# Editing a minibinder against a Cupriavidus sensor histidine kinase

Target, a sensor histidine kinase from Cupriavidus (possibly a single domain): MVVIFDCRVREDEVPDGLKADMYRVAQEAMNNVVKHAVATEIRVTLQRNANDILLTIQDNGIGFEQLPLSADDASFSGLGLIGMQERVESNGGSFSLQSSQRSGTLVSATWRI

Starting binder: SRFLKINEKLEEAEKLKGKDKEKKLKEIEKDLLDLAEKLIKKNKDNPEIKKSIEDKVKAYKGSKKEKYFSIAEQRKFRFELFLEYLKSN

Folding the sequences together gives this model.
């Protein structure tokens, strides 16, 4: 499996207060790809603009069925998505997930900085 | 930024062929191991993170199949080091 990390920020531009939450989102998204996606490629992008820092994790795997069945769906909690969303939103950020069958999965997390 | 400079070299290596590519990949390997060493020193007072980085270095070196690491292998290791950086204070 190929990992592409497109980091467009200096290390010192990642606020110390966001490092732990950013680490856990990246780790959980990677774990989901390893466990579930049957992917050949993961693309991780980190970029910063004036007011936000954006982390995305995208794979080219099998994805999962269309959401929105329910926010409390077992697949949603079983992939650690609630925990990722709560971490991002507890720091004033935004979390989104896009996935469809055969299109892979895109996890997006934005924090205000 | 060491992570940014290494990424630029990886992009350059993708465009190279033959011995020029091999030379660039060996240079990147050295840069990545130097970066890992700096992260280990930065975390000398954090044994858990220090050991995590050392284990990743050992796994990376043990996975070497050729005289040099491929672009894919080096991109993966670079990302693993970035995750260790995020854990660092």
């Amino acid at each position: 499996m190929v990992v592409i990390f497109d980091c467009r920020v200096r290390e010192d531009e990642v606020p110390d207060g966001l490092k732990a939450d950013m680490y856990r989102v990246a780790q959980e998204a990677m774990n989901n790809v390893v466990k579930h996606a049957v992917a050949t490629e993961i693309r991780v992008t980190l970029q910063r603009n004036a007011n936000d820092i954006l982390l995305t994790i995208q794979d080219n795997g099998i994805g999962f069925e269309q959401l929105p069945l329910s926010a409390d769906d077992a697949s949603f909690s079983g992939l650690g998505l609630i925990g990722m969303q709560e971490r991002v939103e507890s720091n004033g950020g935004s979390f989104s997930l896009q996935s469809s069958q055969r299109s892979g999965t895109l996890v997006s997390a934005t924090w205000r900085i | 930024s060491r992570f940014l400079k290494i990424n630029e070299k990886l992009e350059e290596a993708e465009k190279l062929k033959g011995k020029d590519k091999e030379k660039k990949l060996k240079e990147i390997e050295k840069d990545l191991l130097d970066l890992a060493e700096k992260l280990i020193k930065k975390n000398k007072d954090n044994p858990e993170i220090k050991k995590s980085i050392e284990d990743k270095v050992k796994a990376y070196k043990g996975s070497k199949k050729e005289k040099y690491f491929s672009i894919a292998e080096q991109r993966k290791f670079r990302f693993e080091l970035f995750l260790e950086y995020l854990k660092s204070n």

All structures and binding effects here are computed predictions, and none has been tested experimentally.

## Round 1: positions 75 and 76

With the starting binder as the reference, what do R to F at position 75 and K to M at position 76 do in its fourth helix?

Result: The pair is predicted to impair binding severely. Binder R75 only grazes target strand residues V3 and I4, and K76 grazes V3. Hydrophobic replacements might seem suited to these neighbors, but the variant has no reliable placement, and neither edit can be blamed individually.

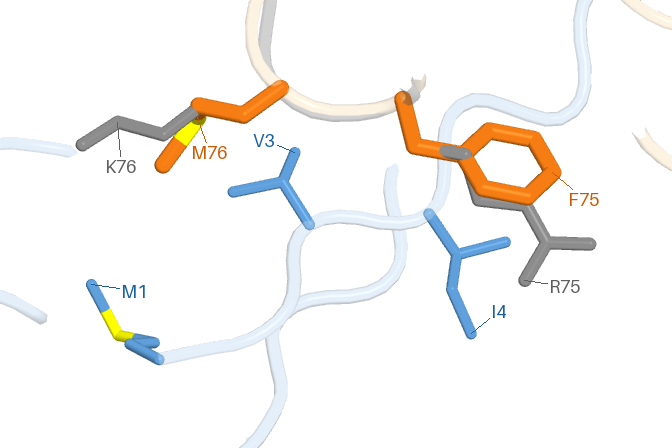
R75F and K76M overlaid on the reference pose near target M1, V3 and I4, with old side chains gray, new ones orange and target residues blue. Each close-up shows one of several predicted models, with close polar atoms joined by dashes; the text follows the consensus of the predictions, so the two can differ.

## Round 2: position 76

What about K to R at binder position 76?

Result: Predicted binding is essentially unchanged. Arginine keeps the positive charge and rests against target V3, which lysine scarcely reaches. The closer contact brings no evident benefit, so the reference keeps K76.

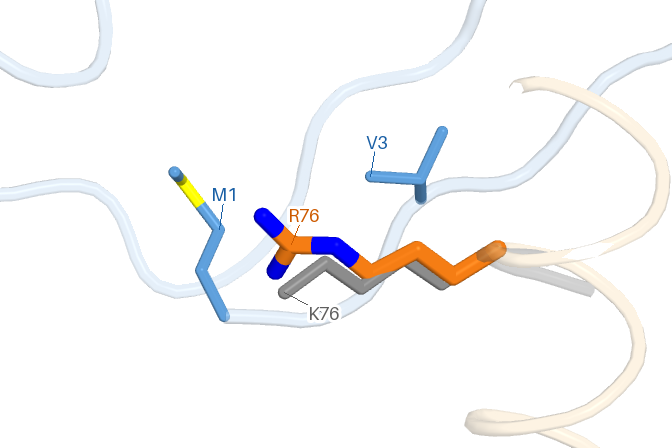
K76R beside target M1 and V3.

## Round 3: positions 76 and 79

How does the binder fare with K to Q at position 76 and F to A at position 79?

Result: These edits are predicted to impair binding greatly. In the reference, F79 in the fourth helix nestles against target V3, F5, M30 and V44, a hydrophobic patch spanning strands and a helix. The variant finds no dependable pose. Alanine would leave that patch largely uncovered, though Q76 may also contribute.

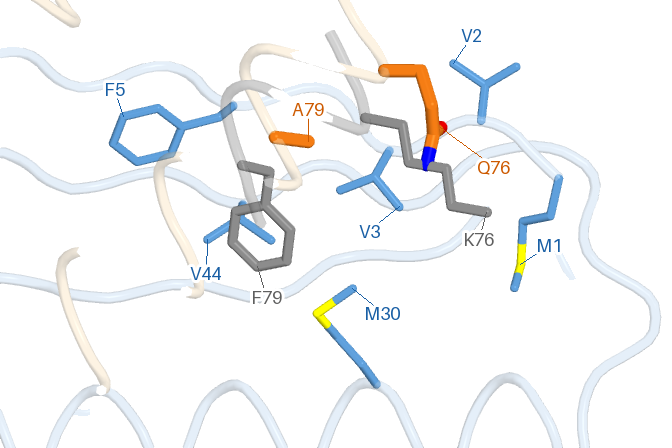
F79A and K76Q with target M1, V2, V3, F5, M30 and V44.

## Round 4: positions 2 and 85

What follows from R to Y at position 2, in the binder's first helix, and Y to R at position 85, in its fourth?

Result: The combination is predicted to impair binding sharply, and the reference stands. Binder R2 merely brushes target E11, whereas Y85 lies against and hydrogen bonds with both E11 and K19. No convincing complex emerges. Losing the well-connected ring is a plausible cause, but the edits are not separated.

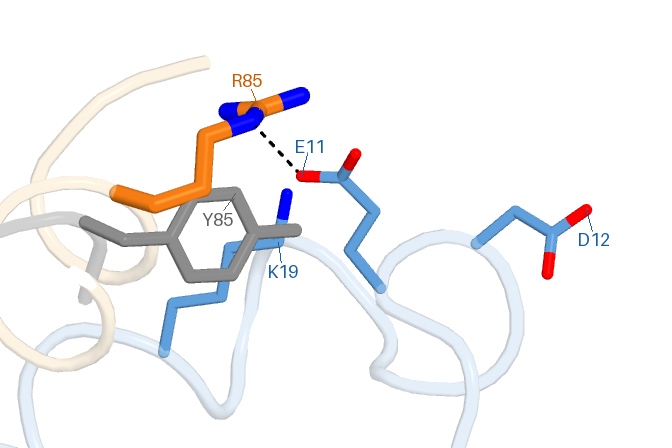
Y85R near target E11, D12 and K19.

## Round 5: position 86

What does L to I at position 86, near the end of the binder's fourth helix, do?

Result: This edit is predicted to impair binding heavily. Binder L86 sits against M22 and Y23 on a target helix, while the isoleucine variant cannot be placed with confidence. Isoleucine is the same size but branches nearer the backbone and favors helices less, so shape may matter as much as hydrophobicity.

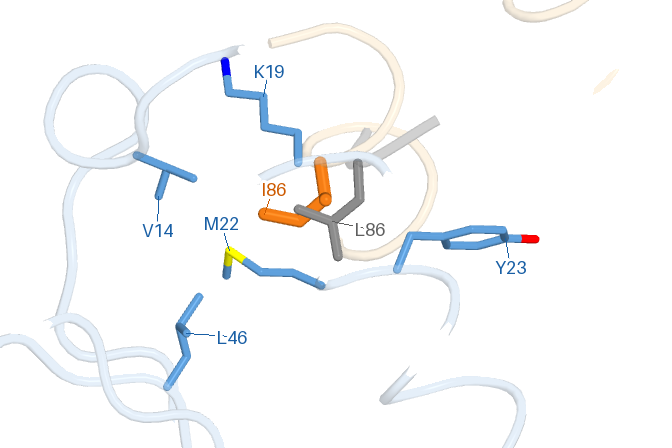
L86I among target V14, K19, M22, Y23 and L46.

## Round 6: position 79

What happens with F to E at binder position 79?

Result: Glutamate is predicted to impair binding drastically, and its pose is uncertain. It would put a charge where phenylalanine covers target V3, F5, M30 and V44, with no polar partner among those side chains. This single edit shows how much the modeled interface depends on position 79.

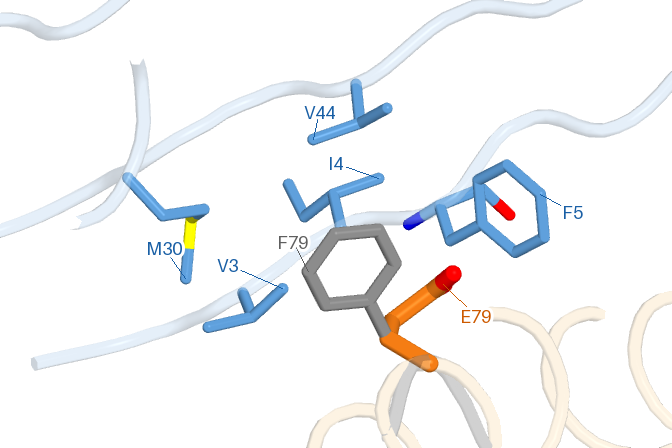
F79E overlaid on the reference pose, with target V3, I4, F5, M30 and V44.

## Round 7: positions 3 and 78

What is the effect of F to Y at position 3, in the binder's first helix, with R to W at position 78, in its fourth?

Result: Together they are predicted to impair binding substantially. In the reference, F3 contacts target E11, and R78 leans on target F5 and hydrogen bonds to its backbone. The variant lacks a trustworthy pose. Tryptophan may be too bulky here, but tyrosine's added hydroxyl could also be responsible.

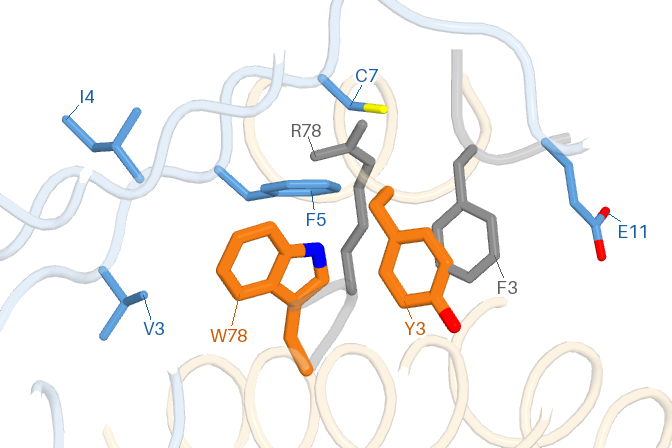
R78W and F3Y near target V3, I4, F5, C7 and E11.

## Round 8: positions 76 and 85

How do K to R at binder position 76 and Y to W at position 85 work together?

Result: They are predicted to improve binding greatly, and both enter the reference. R76 again meets target V3. W85 gives up tyrosine's hydrogen bond to the target E11 backbone, but still lies against E11 and K19, bonds to K19 through its own backbone, and now reaches target loop residue V14. Binder S88 gains a backbone hydrogen bond to K19, while F3 loses one to E11.

Since R76 alone was neutral, tryptophan's broader ring probably supplies most of the gain.

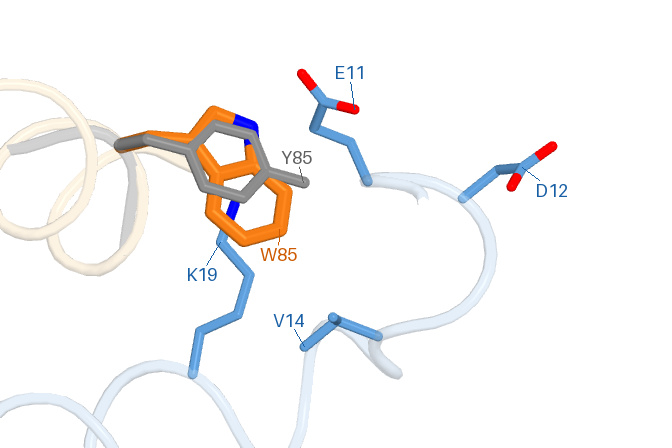
Y85W with target E11, D12, V14 and K19.

## Round 9: position 86

What does L to Y at binder position 86 do to the new reference?

Result: Tyrosine is predicted to impair binding severely. L86 now fits against target K19 as well as M22 and Y23, whereas the variant has no credible docked arrangement. Taken with the isoleucine result, this suggests a snug site that tolerates neither different branching nor a large ring.

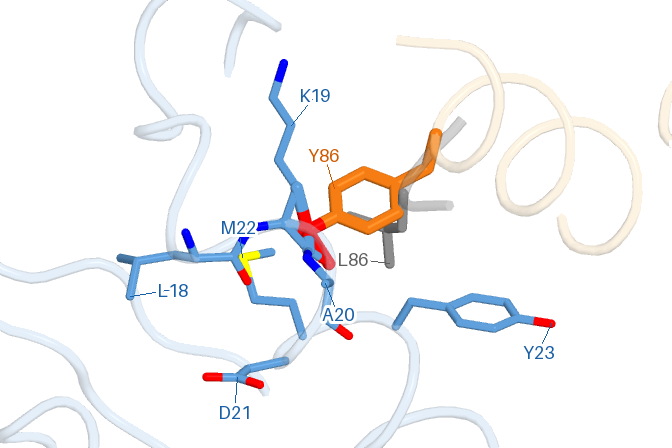
L86Y beside target L18, K19, A20, D21, M22 and Y23.

## Round 10: position 85

And W to M at binder position 85?

Result: The edit is predicted to impair binding by a wide margin, so W85 stays. Methionine keeps the contact with target E11 but loses V14 and K19, including the hydrogen bond. Elsewhere, binder L4 slips off target R10, and R78 no longer packs against target F5. A slender chain apparently cannot span the surface that an aromatic ring covers.

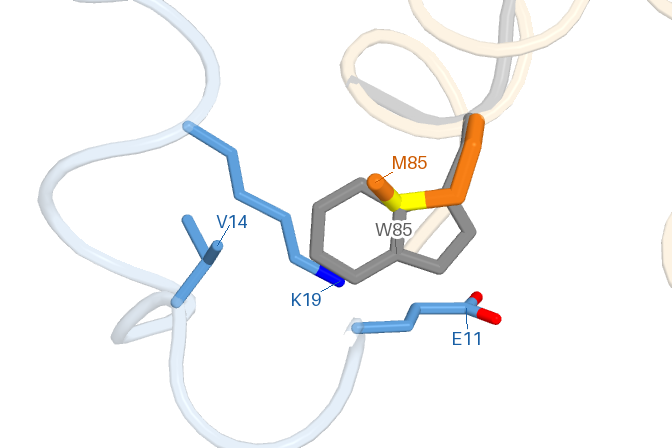
W85M near target E11, V14 and K19.

## Round 11: positions 3 and 79

What comes of F to K at binder position 3 and F to Q at position 79?

Result: This pair is predicted to impair binding strongly, leaving no reliable pose. The edits remove one ring from target E11 and another from the patch of V3, F5, M30 and V44. Polar glutamine probably suits that patch poorly, in line with the alanine and glutamate variants, although K3's share is unknown.

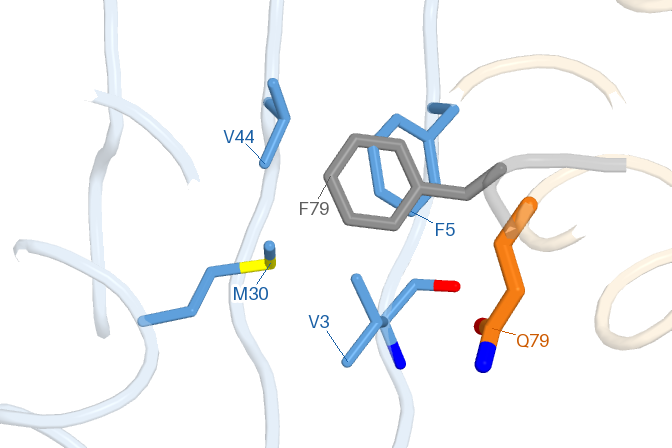
F79Q with target V3, F5, M30 and V44.

## Round 12: position 75

How does R to M at binder position 75 compare with the reference?

Result: Methionine is predicted to improve binding and is carried forward. Where arginine only skimmed target V3 and I4, M75 settles against I4. In the binder's first helix, R2 and F3 gain backbone hydrogen bonds to target E11, N7 bonds to target D6, and L4 loses touch with target R10. A flexible, uncharged chain may suit the hydrophobic I4, though the distant changes could also contribute.

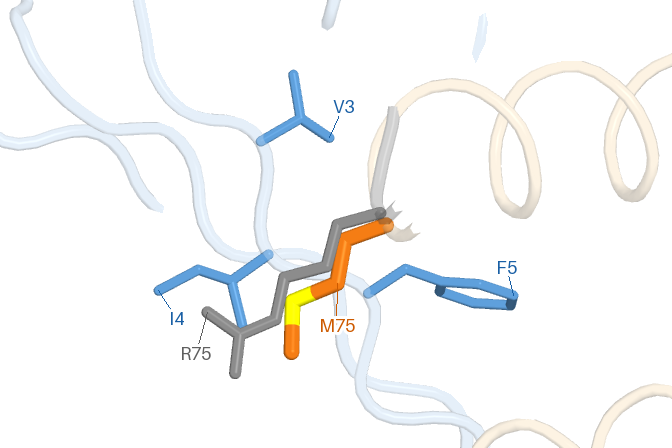
R75M beside target V3, I4 and F5.

## Round 13: positions 78 and 85

What do R to L at binder position 78 and W to Y at position 85 produce?

Result: The two are predicted to impair binding, and neither is kept. L78 stays against target F5 without arginine's hydrogen bond. Y85 recovers its bond to the target E11 backbone but lets go of V14. Binder F3, N7 and S88 lose hydrogen bonds to target E11, D6 and K19, respectively. Giving up tryptophan is a likely cause given round 8, but leucine's own effect is unresolved.

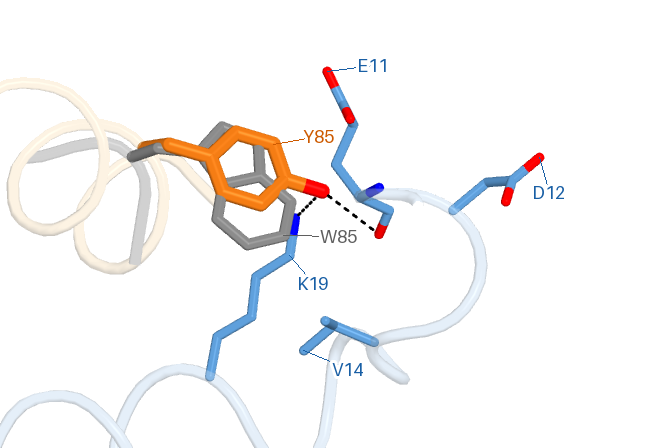
W85Y with target E11, D12, V14 and K19.

## Round 14: position 78

What about R to M at binder position 78?

Result: This edit is predicted to improve binding, and M78 joins the reference. Methionine keeps the contact with target F5 while giving up the hydrogen bond to its backbone. The contacts alone do not explain the gain, though a pliable, sulfur-containing chain may sit more comfortably against that aromatic ring.

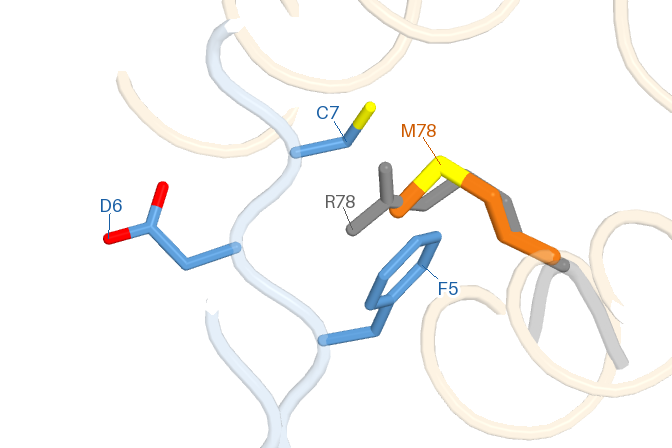
R78M near target F5, D6 and C7.

## Round 15: position 86

What does L to Y at binder position 86 do with M75 and M78 in place?

Result: Once again, it is predicted to impair binding severely. Leucine's contacts with target K19, M22 and Y23 give way to an uncertain pose. The methionines farther along the helix apparently do nothing to accommodate the ring.

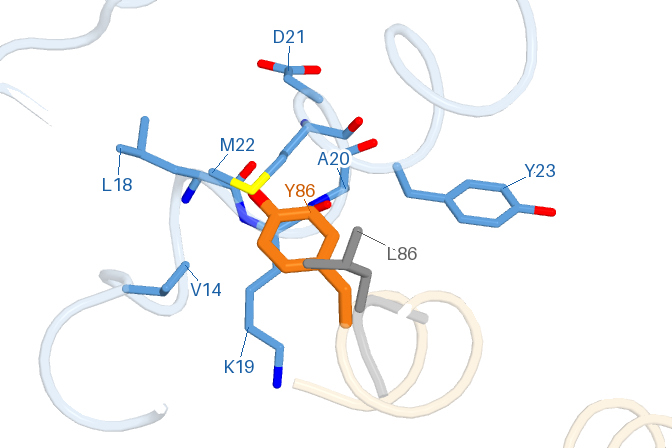
L86Y overlaid on the reference pose, with target V14, L18, K19, A20, D21, M22 and Y23.

## Round 16: position 1

What is the effect of S to R at position 1, in the binder's N-terminal loop?

Result: Arginine is predicted to impair binding, so serine remains. Both touch target R10, but serine's side-chain hydrogen bond to target E11 is replaced by one from the binder backbone. Binder N7 also stops packing against target C7. Placing a positive charge beside R10 may add to the cost.

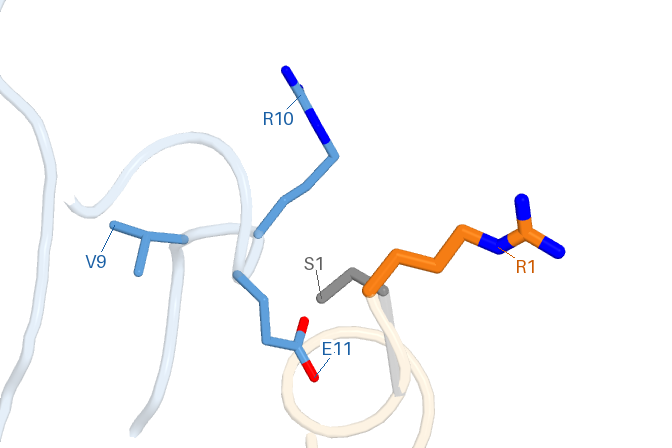
S1R beside target V9, R10 and E11.

## What the target wants from a binder

The best design is the reference from round 14, carrying M75, R76, M78 and W85. It has a confidently modeled interface and is predicted to bind far better than the starting binder.

Final binder: SRFLKINEKLEEAEKLKGKDKEKKLKEIEKDLLDLAEKLIKKNKDNPEIKKSIEDKVKAYKGSKKEKYFSIAEQMRFMFELFLEWLKSN

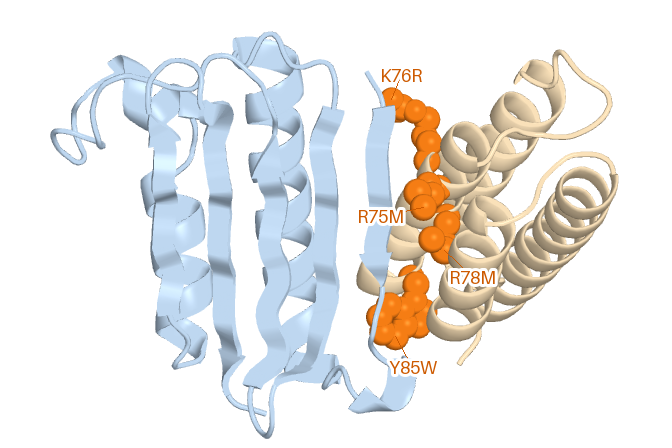
The final complex, with the target pale blue, the binder pale orange and side chains that differ from the start as orange spheres.

The predictions favor a mostly hydrophobic face on the binder's fourth helix. They call for phenylalanine at 79 over target V3, F5, M30 and V44, leucine at 86 against K19, M22 and Y23, and a broad aromatic at 85, preferably tryptophan, which reaches V14. Along the target strand, flexible methionines at 75 and 78 are preferred to arginines beside I4 and F5. Position 76 accepts lysine or arginine.

Binder F82 also contacts target F5 and L46, and L83 and K87 contact Y23, but these positions were never varied. The binder's N-terminal region adds hydrogen bonds to target D6, C7 and E11, with serine favored over arginine at position 1.

The predictions argue against charge at 79, isoleucine or tyrosine at 86, and methionine at 85. Small or polar residues at 79, arginine at 85 and large rings at 75 or 78 also look unfavorable, though they appeared only in paired edits. At 78 and 85, a side chain's fit seems to count for more than preserving a particular hydrogen bond.